Client: The target is a bacterial DUF433 domain-containing protein.

Target sequence: MSTKVAHPYITSKEDIGGGKPVIVGTRTRVANIVAYYRLGFSPEELAREFPHLTLSQIHDALSYYYEHQRDIDKEIDENSEENIKKLIQK

Starting nanobody: EVQLLESGGGLVQPGGSLRLSCAASGFTITDGSMYWVRQAPGKGPEWVSTISGGSGSTYYADSVKGRFTISRDNSKNTLYLQMNSLRAEDTAVYYCAKAYEDDDGSLIIYRGQGTLVTVSS

Consultant: The structures and binding effects discussed here are all computed predictions, not measurements.

Client: Numbering each chain sequentially, what do S106G and I108Y in the binder's CDR3 do?

Consultant: Together they are predicted to strengthen binding, and this design becomes the reference, the best so far, on which the next round builds. Glycine gives up the serine's hydrogen bond to target R29, while tyrosine keeps the isoleucine's packing against target N83 and also reaches S80. The broader ring may help, but neither mutation is tested alone.

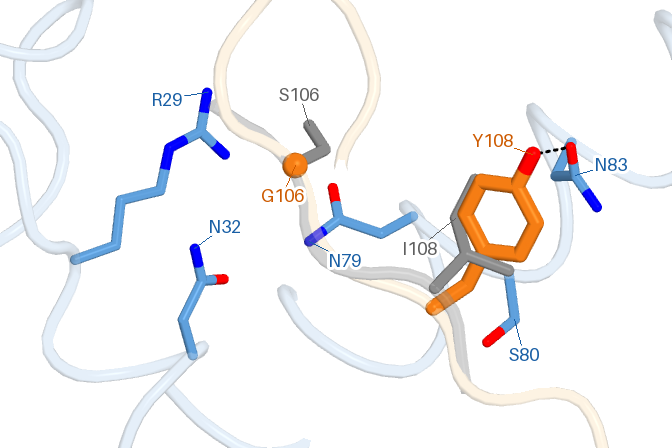
S106G and I108Y near target R29, S80 and N83, with old side chains gray, new ones orange and target residues blue. These views use one predicted model apiece and draw its polar contacts as dashes; the discussion ignores those that don't recur across predictions.

Client: What about A99R, L107P and I109P in the same loop?

Consultant: Predicted affinity is higher, so all three join the reference. Where alanine rested against target Y36, arginine forms a salt bridge with target E49 and a hydrogen bond to its backbone. Binder P107 keeps its backbone hydrogen bond to target N32 and trades Y36 for F50, while P109 adds target Y36 to A35 and L39. Binder W47 loses a backbone hydrogen bond with target G40. Charge pairing and a stiffer loop may both contribute.

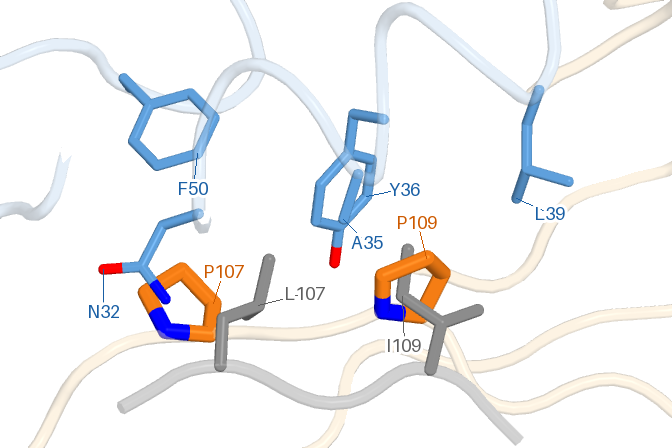
L107P and I109P beside target N32, A35, Y36, L39 and F50, with the old binder laid onto the new pose.

Client: And P109A alone?

Consultant: It is predicted to destabilize the complex greatly, so proline stays. The ring lay against A35, Y36 and L39 on a target helix, whereas the alanine variant cannot be placed reliably. A methyl group probably covers too little of that hydrophobic patch, and the backbone also gains freedom.

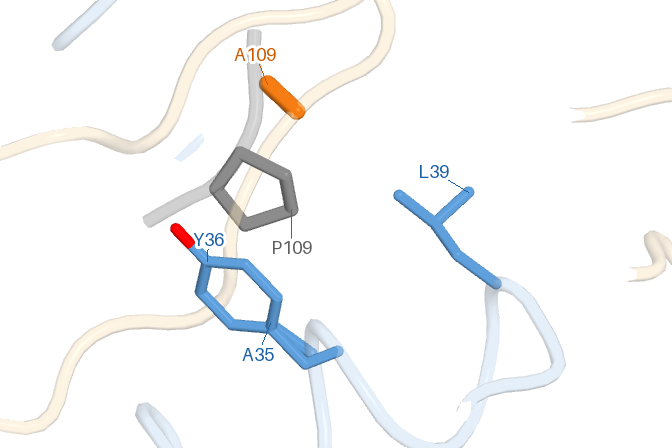
P109A laid onto the earlier pose, by target A35, Y36 and L39.

Client: How does S33Y in CDR1 fare?

Consultant: It gives a far poorer predicted binder and is dropped. Serine only grazes target E49, and with tyrosine no dependable pose emerges. There may be no room for a large ring here.

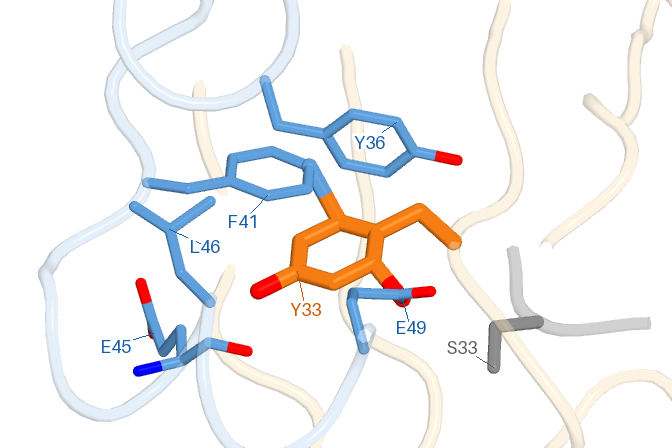
S33Y with target Y36, F41, E45 and E49.

Client: Suppose T50A and Y59W in CDR2 come with D102G in CDR3?

Consultant: Predicted affinity is lower, and the reference stands. Binder position 50 loses its faint contact with target F41, tryptophan lies against target R48 as tyrosine did, and position 102 still only brushes target N83. Binder D104 gains a salt bridge with target K86, but binder P107 loses its hydrogen bond to target N32. No single mutation can be blamed.

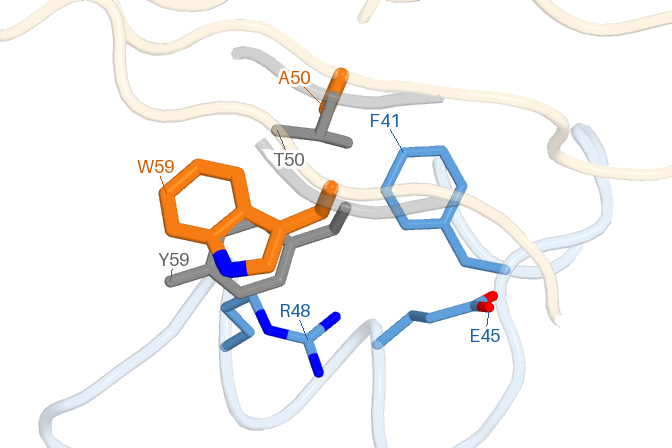
Y59W and T50A near target F41, E45 and R48.

Client: What happens with Y59R and Y108N?

Consultant: The pair is predicted to weaken binding and is not kept. Arginine forms a salt bridge with target E49 but sits close to the like-charged R48, formerly the tyrosine's packing partner. In the current reference, binder Y108 lies against target A35 and N79; asparagine keeps A35 and hydrogen-bonds to target I76 and S80. Despite further new contacts elsewhere, binder P107 loses its packing on target N32 and F50. Repulsion and lost packing may outweigh the added polar bonds.

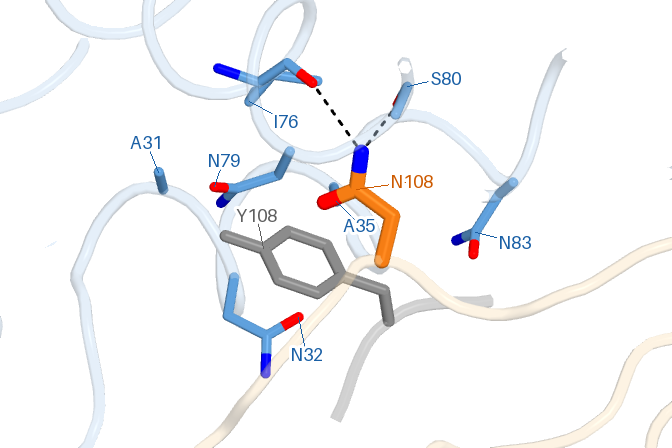
Y108N among target A35, I76, N79, S80 and N83.

Client: And Y35I in CDR1, together with R99Q and Y108G?

Consultant: Predicted affinity is much lower, so none carries forward. The variant has no trustworthy pose. It lacks the binder Y35 ring that lay against target Y36 and F41 and hydrogen-bonded to E49, the charge that paired with E49, and the ring against target A35 and N79. Their separate costs are unknown.

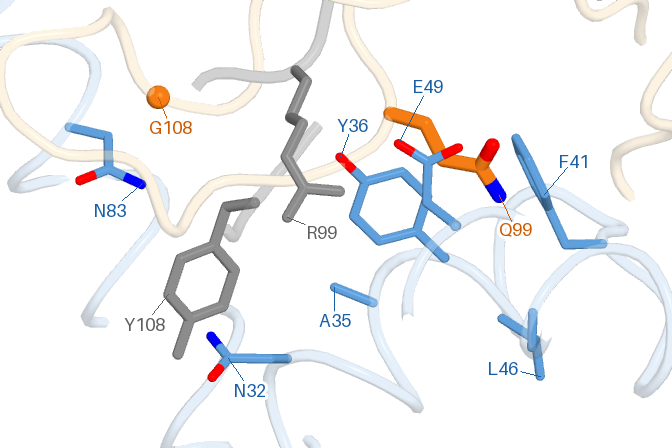
Y108G and R99Q laid onto the earlier pose, near target A35, Y36, F41 and E49.

Client: What does Y100H in CDR3 do?

Consultant: Predicted affinity is essentially unchanged, and the reference keeps tyrosine. Either ring rests against target N83 and L87, which suggests that both suit this spot. A new contact between binder Y108 and target A31 brings no evident benefit.

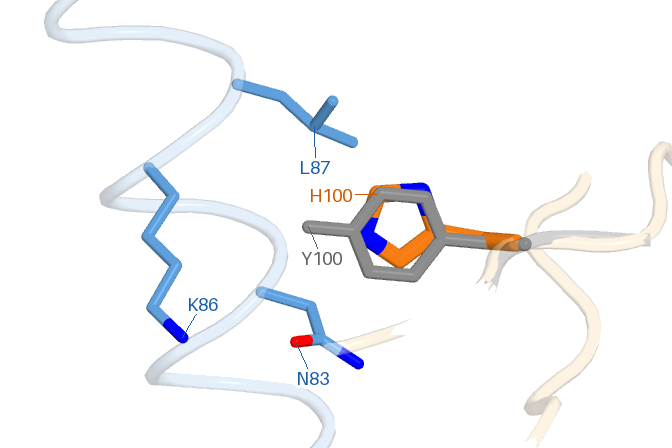
Y100H beside target N83, K86 and L87.

Client: How about R99Y with Y108G?

Consultant: This is a much poorer predicted binder, and it is set aside. No pose is reliable enough to show new contacts. Tyrosine cannot supply the arginine's salt bridge to target E49, and glycine has no side chain to lay against target A35 and N79, so either loss could matter.

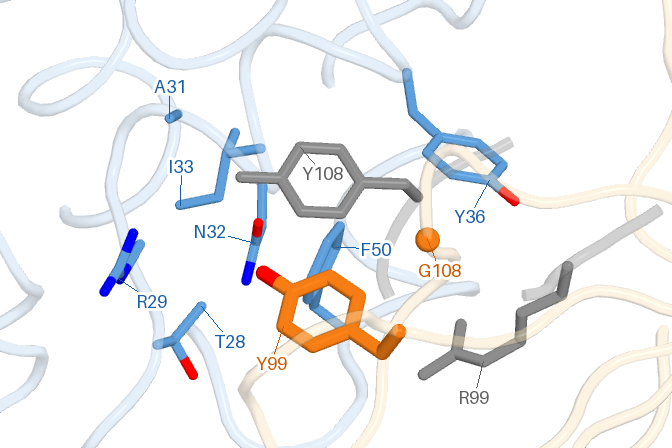
Y108G and R99Y with target A31, N32, Y36 and F50.

Client: And R99N with P107V?

Consultant: They are predicted to destabilize the complex, so neither stays. Asparagine loses the link to target E49 and just skims Y36. Valine lies against target Y36, without the proline's packing on N32 and F50 or its backbone hydrogen bond to N32. The loop seems less well anchored at both positions.

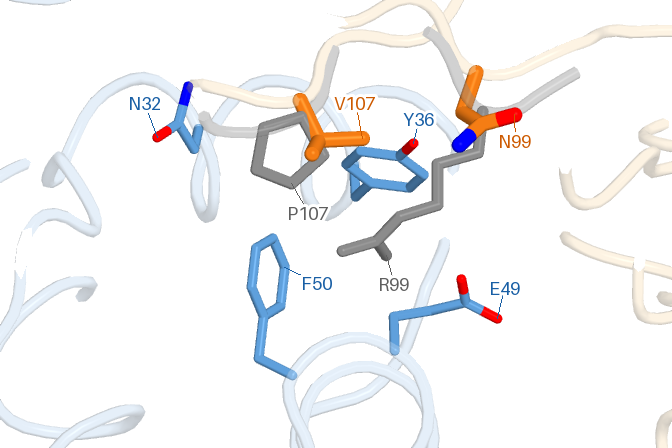
P107V and R99N near target N32, Y36, E49 and F50.

Client: What if R99T accompanies Y108G?

Consultant: That is predicted to weaken binding sharply, leaving the reference as it is. No convincing pose appears. Short, neutral threonine cannot replace the charge pairing with target E49, but the ring at binder position 108 is missing too, so the effects cannot be separated.

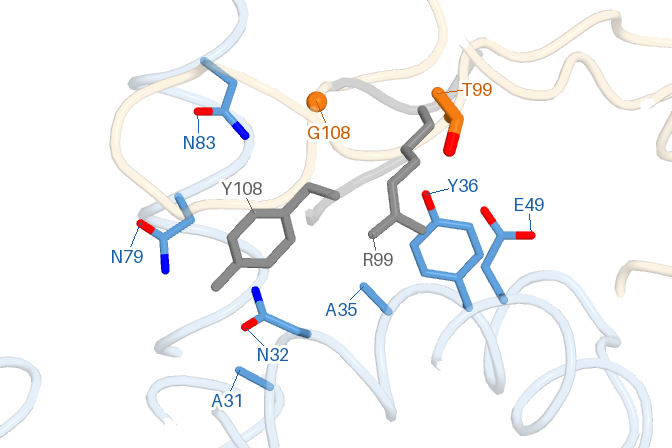
Y108G and R99T laid onto the earlier pose, by target A35, Y36, E49 and N79.

Client: What comes of S33H in CDR1 with D103F and P109F in CDR3?

Consultant: Predicted affinity is far lower, and all three are discarded. The variant's placement is uncertain. In the reference, binder S33 hardly reaches target E49 and binder D103 has no consistent partner, while P109 sits on target A35, Y36 and L39. Phenylalanine may fit that patch poorly, though histidine could also crowd position 33.

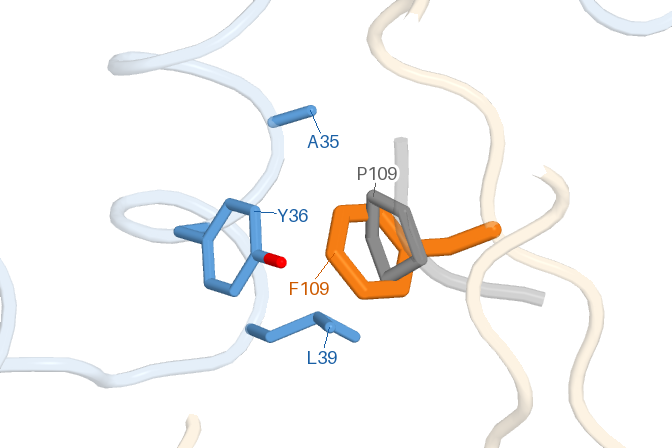
P109F with target A35, Y36 and L39.

Client: And T50V with P107E?

Consultant: These are predicted to destabilize the complex severely and are not adopted. Threonine made only a glancing contact with target F41, whereas proline lay against target N32 and F50. A carboxylate may be unwelcome by that aromatic ring, but without a credible pose or a single-mutation comparison, this is conjecture.

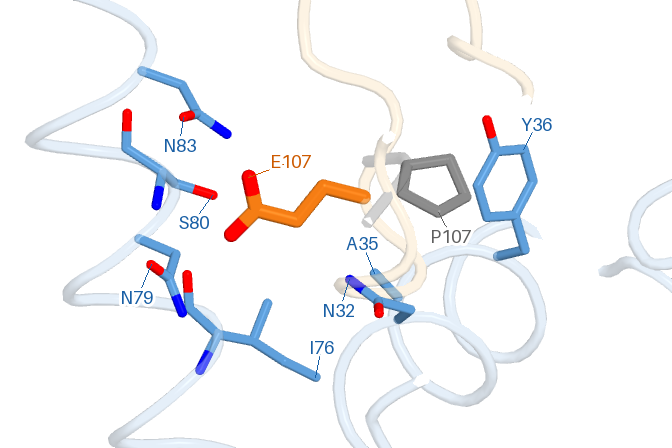
P107E laid onto the earlier pose, near target N32, A35, Y36 and N79.

Client: What about D102I by itself?

Consultant: It makes a better predicted binder and becomes the reference. Aspartate only brushed target N83 and K86, whereas isoleucine packs against N79 and N83, a helical turn apart. Even polar residues offer surface to pack on, and a branched hydrocarbon seems to use it better than a carboxylate, which is costly to take out of water.

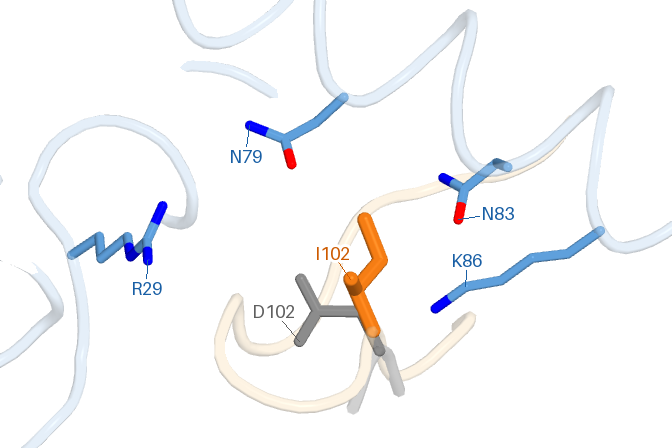
D102I beside target R29, N79, N83 and K86.

Client: How does Y108I, restoring the starting residue, compare?

Consultant: Predicted affinity is much lower, so tyrosine remains. In this reference it lies against target A31, A35, I76 and N79 and hydrogen-bonds to N79. Isoleucine reaches only target N83, and a new contact between binder Y110 and target I84 does not compensate. This round isolates the tyrosine's value, which probably comes from spanning two helical stretches with a ring and a hydroxyl.

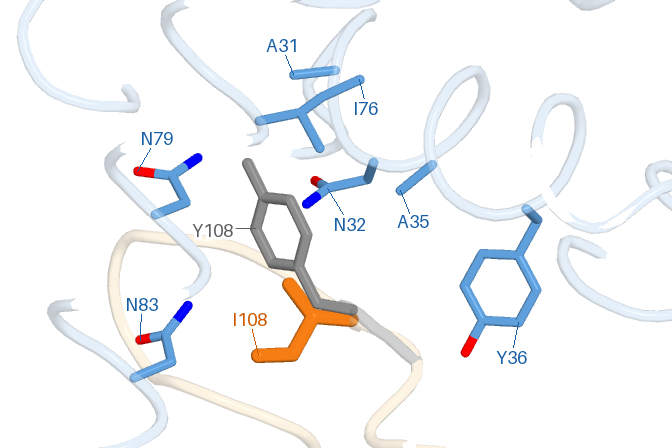
Y108I among target A31, A35, I76, N79 and N83.

Client: What do R99L, G105Q and G106L do?

Consultant: They are predicted to weaken binding greatly, and the reference holds. The pose shifts, with binder L99 against target Y36 and L39 and the E49 salt bridge gone. Binder Q105 loses the glycine's backbone hydrogen bond to target N32. Binder L106 packs broadly, including on target A31, I76 and N79, where glycine only grazed N32. However, binder Y35 and D104 lose hydrogen bonds to target Y36 and R29, respectively. The new packing apparently comes at the expense of the wider fit.

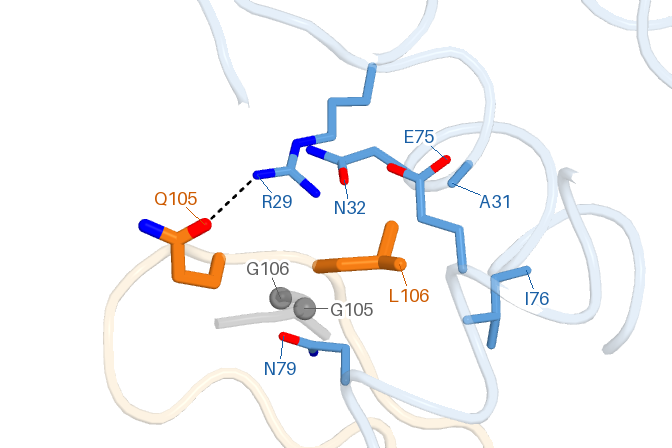
G106L and G105Q near target A31, N32, I76 and N79, with the old binder laid onto the new pose.

Client: And P107L with Y108S?

Consultant: The result is a far poorer predicted binder, so neither is retained. It has no well-defined pose. Leucine removes the proline's restraint beside target N32 and F50, and serine is probably too short to span target A31 to N79. Leucine was compatible with the starting pose, which casts suspicion on serine without proving it responsible.

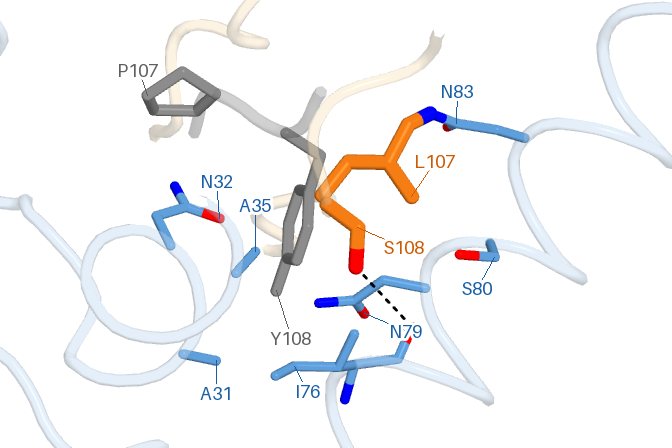
Y108S and P107L with target A31, N32, A35, I76 and N79.

Client: What about R99Y, I102N and G105M?

Consultant: The combination is predicted to destabilize the complex greatly and is left out. No reliable pose shows what replaces the salt bridge to target E49, the packing on N79 and N83, or the backbone hydrogen bond to N32. Lost charge, lost hydrophobic surface and added bulk in place of glycine could each contribute.

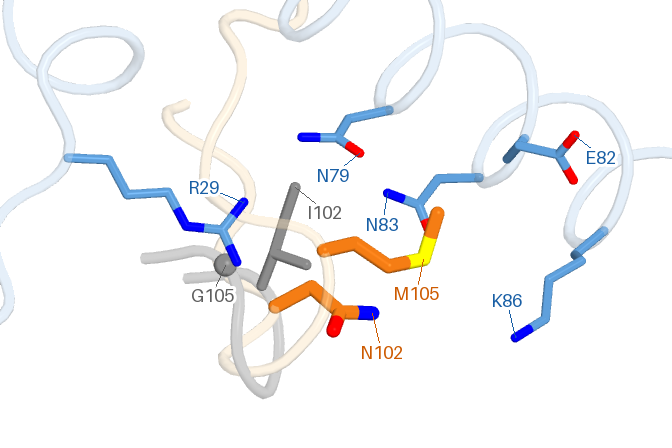
G105M and I102N near target R29, N79, N83 and K86.

Client: Which design is best overall?

Consultant: The one carrying A99R, D102I, S106G, L107P, I108Y and I109P. It is a far better predicted binder than the start, with a confidently modelled interface.

Its sequence: EVQLLESGGGLVQPGGSLRLSCAASGFTITDGSMYWVRQAPGKGPEWVSTISGGSGSTYYADSVKGRFTISRDNSKNTLYLQMNSLRAEDTAVYYCAKRYEIDDGGPYPYRGQGTLVTVSS

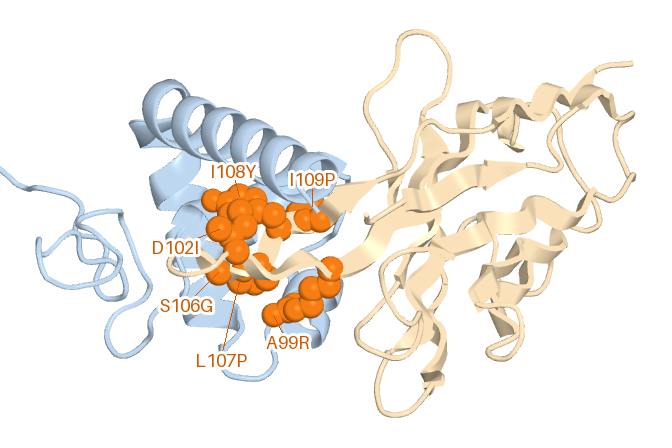
The whole final complex, with the target pale blue, the binder pale orange and side chains that differ from the start as orange spheres.

Client: So what does this target want from a binder?

Consultant: The predictions favor a CDR3 fitted closely to the target's helices. Single mutations give the clearest support to tyrosine at 108 across target A31, A35, I76 and N79, proline at 109 on target A35, Y36 and L39, and isoleucine at 102 against target N79 and N83. Grouped mutations suggest a positive arginine at 99 for target E49, proline at 107 by target N32 and F50, and glycines at 105 and 106. Binder Y35, W47 and Y59 add aromatic packing around target Y36, F41, E45 and R48, while position 100 accepts tyrosine or histidine.

The predictions disfavor shrinking binder residues 108 or 109 and placing a large ring at 33. Less certainly, they argue against neutralizing 99, putting a positive charge beside target R48, or gaining new contacts by displacing those that already hold the loop.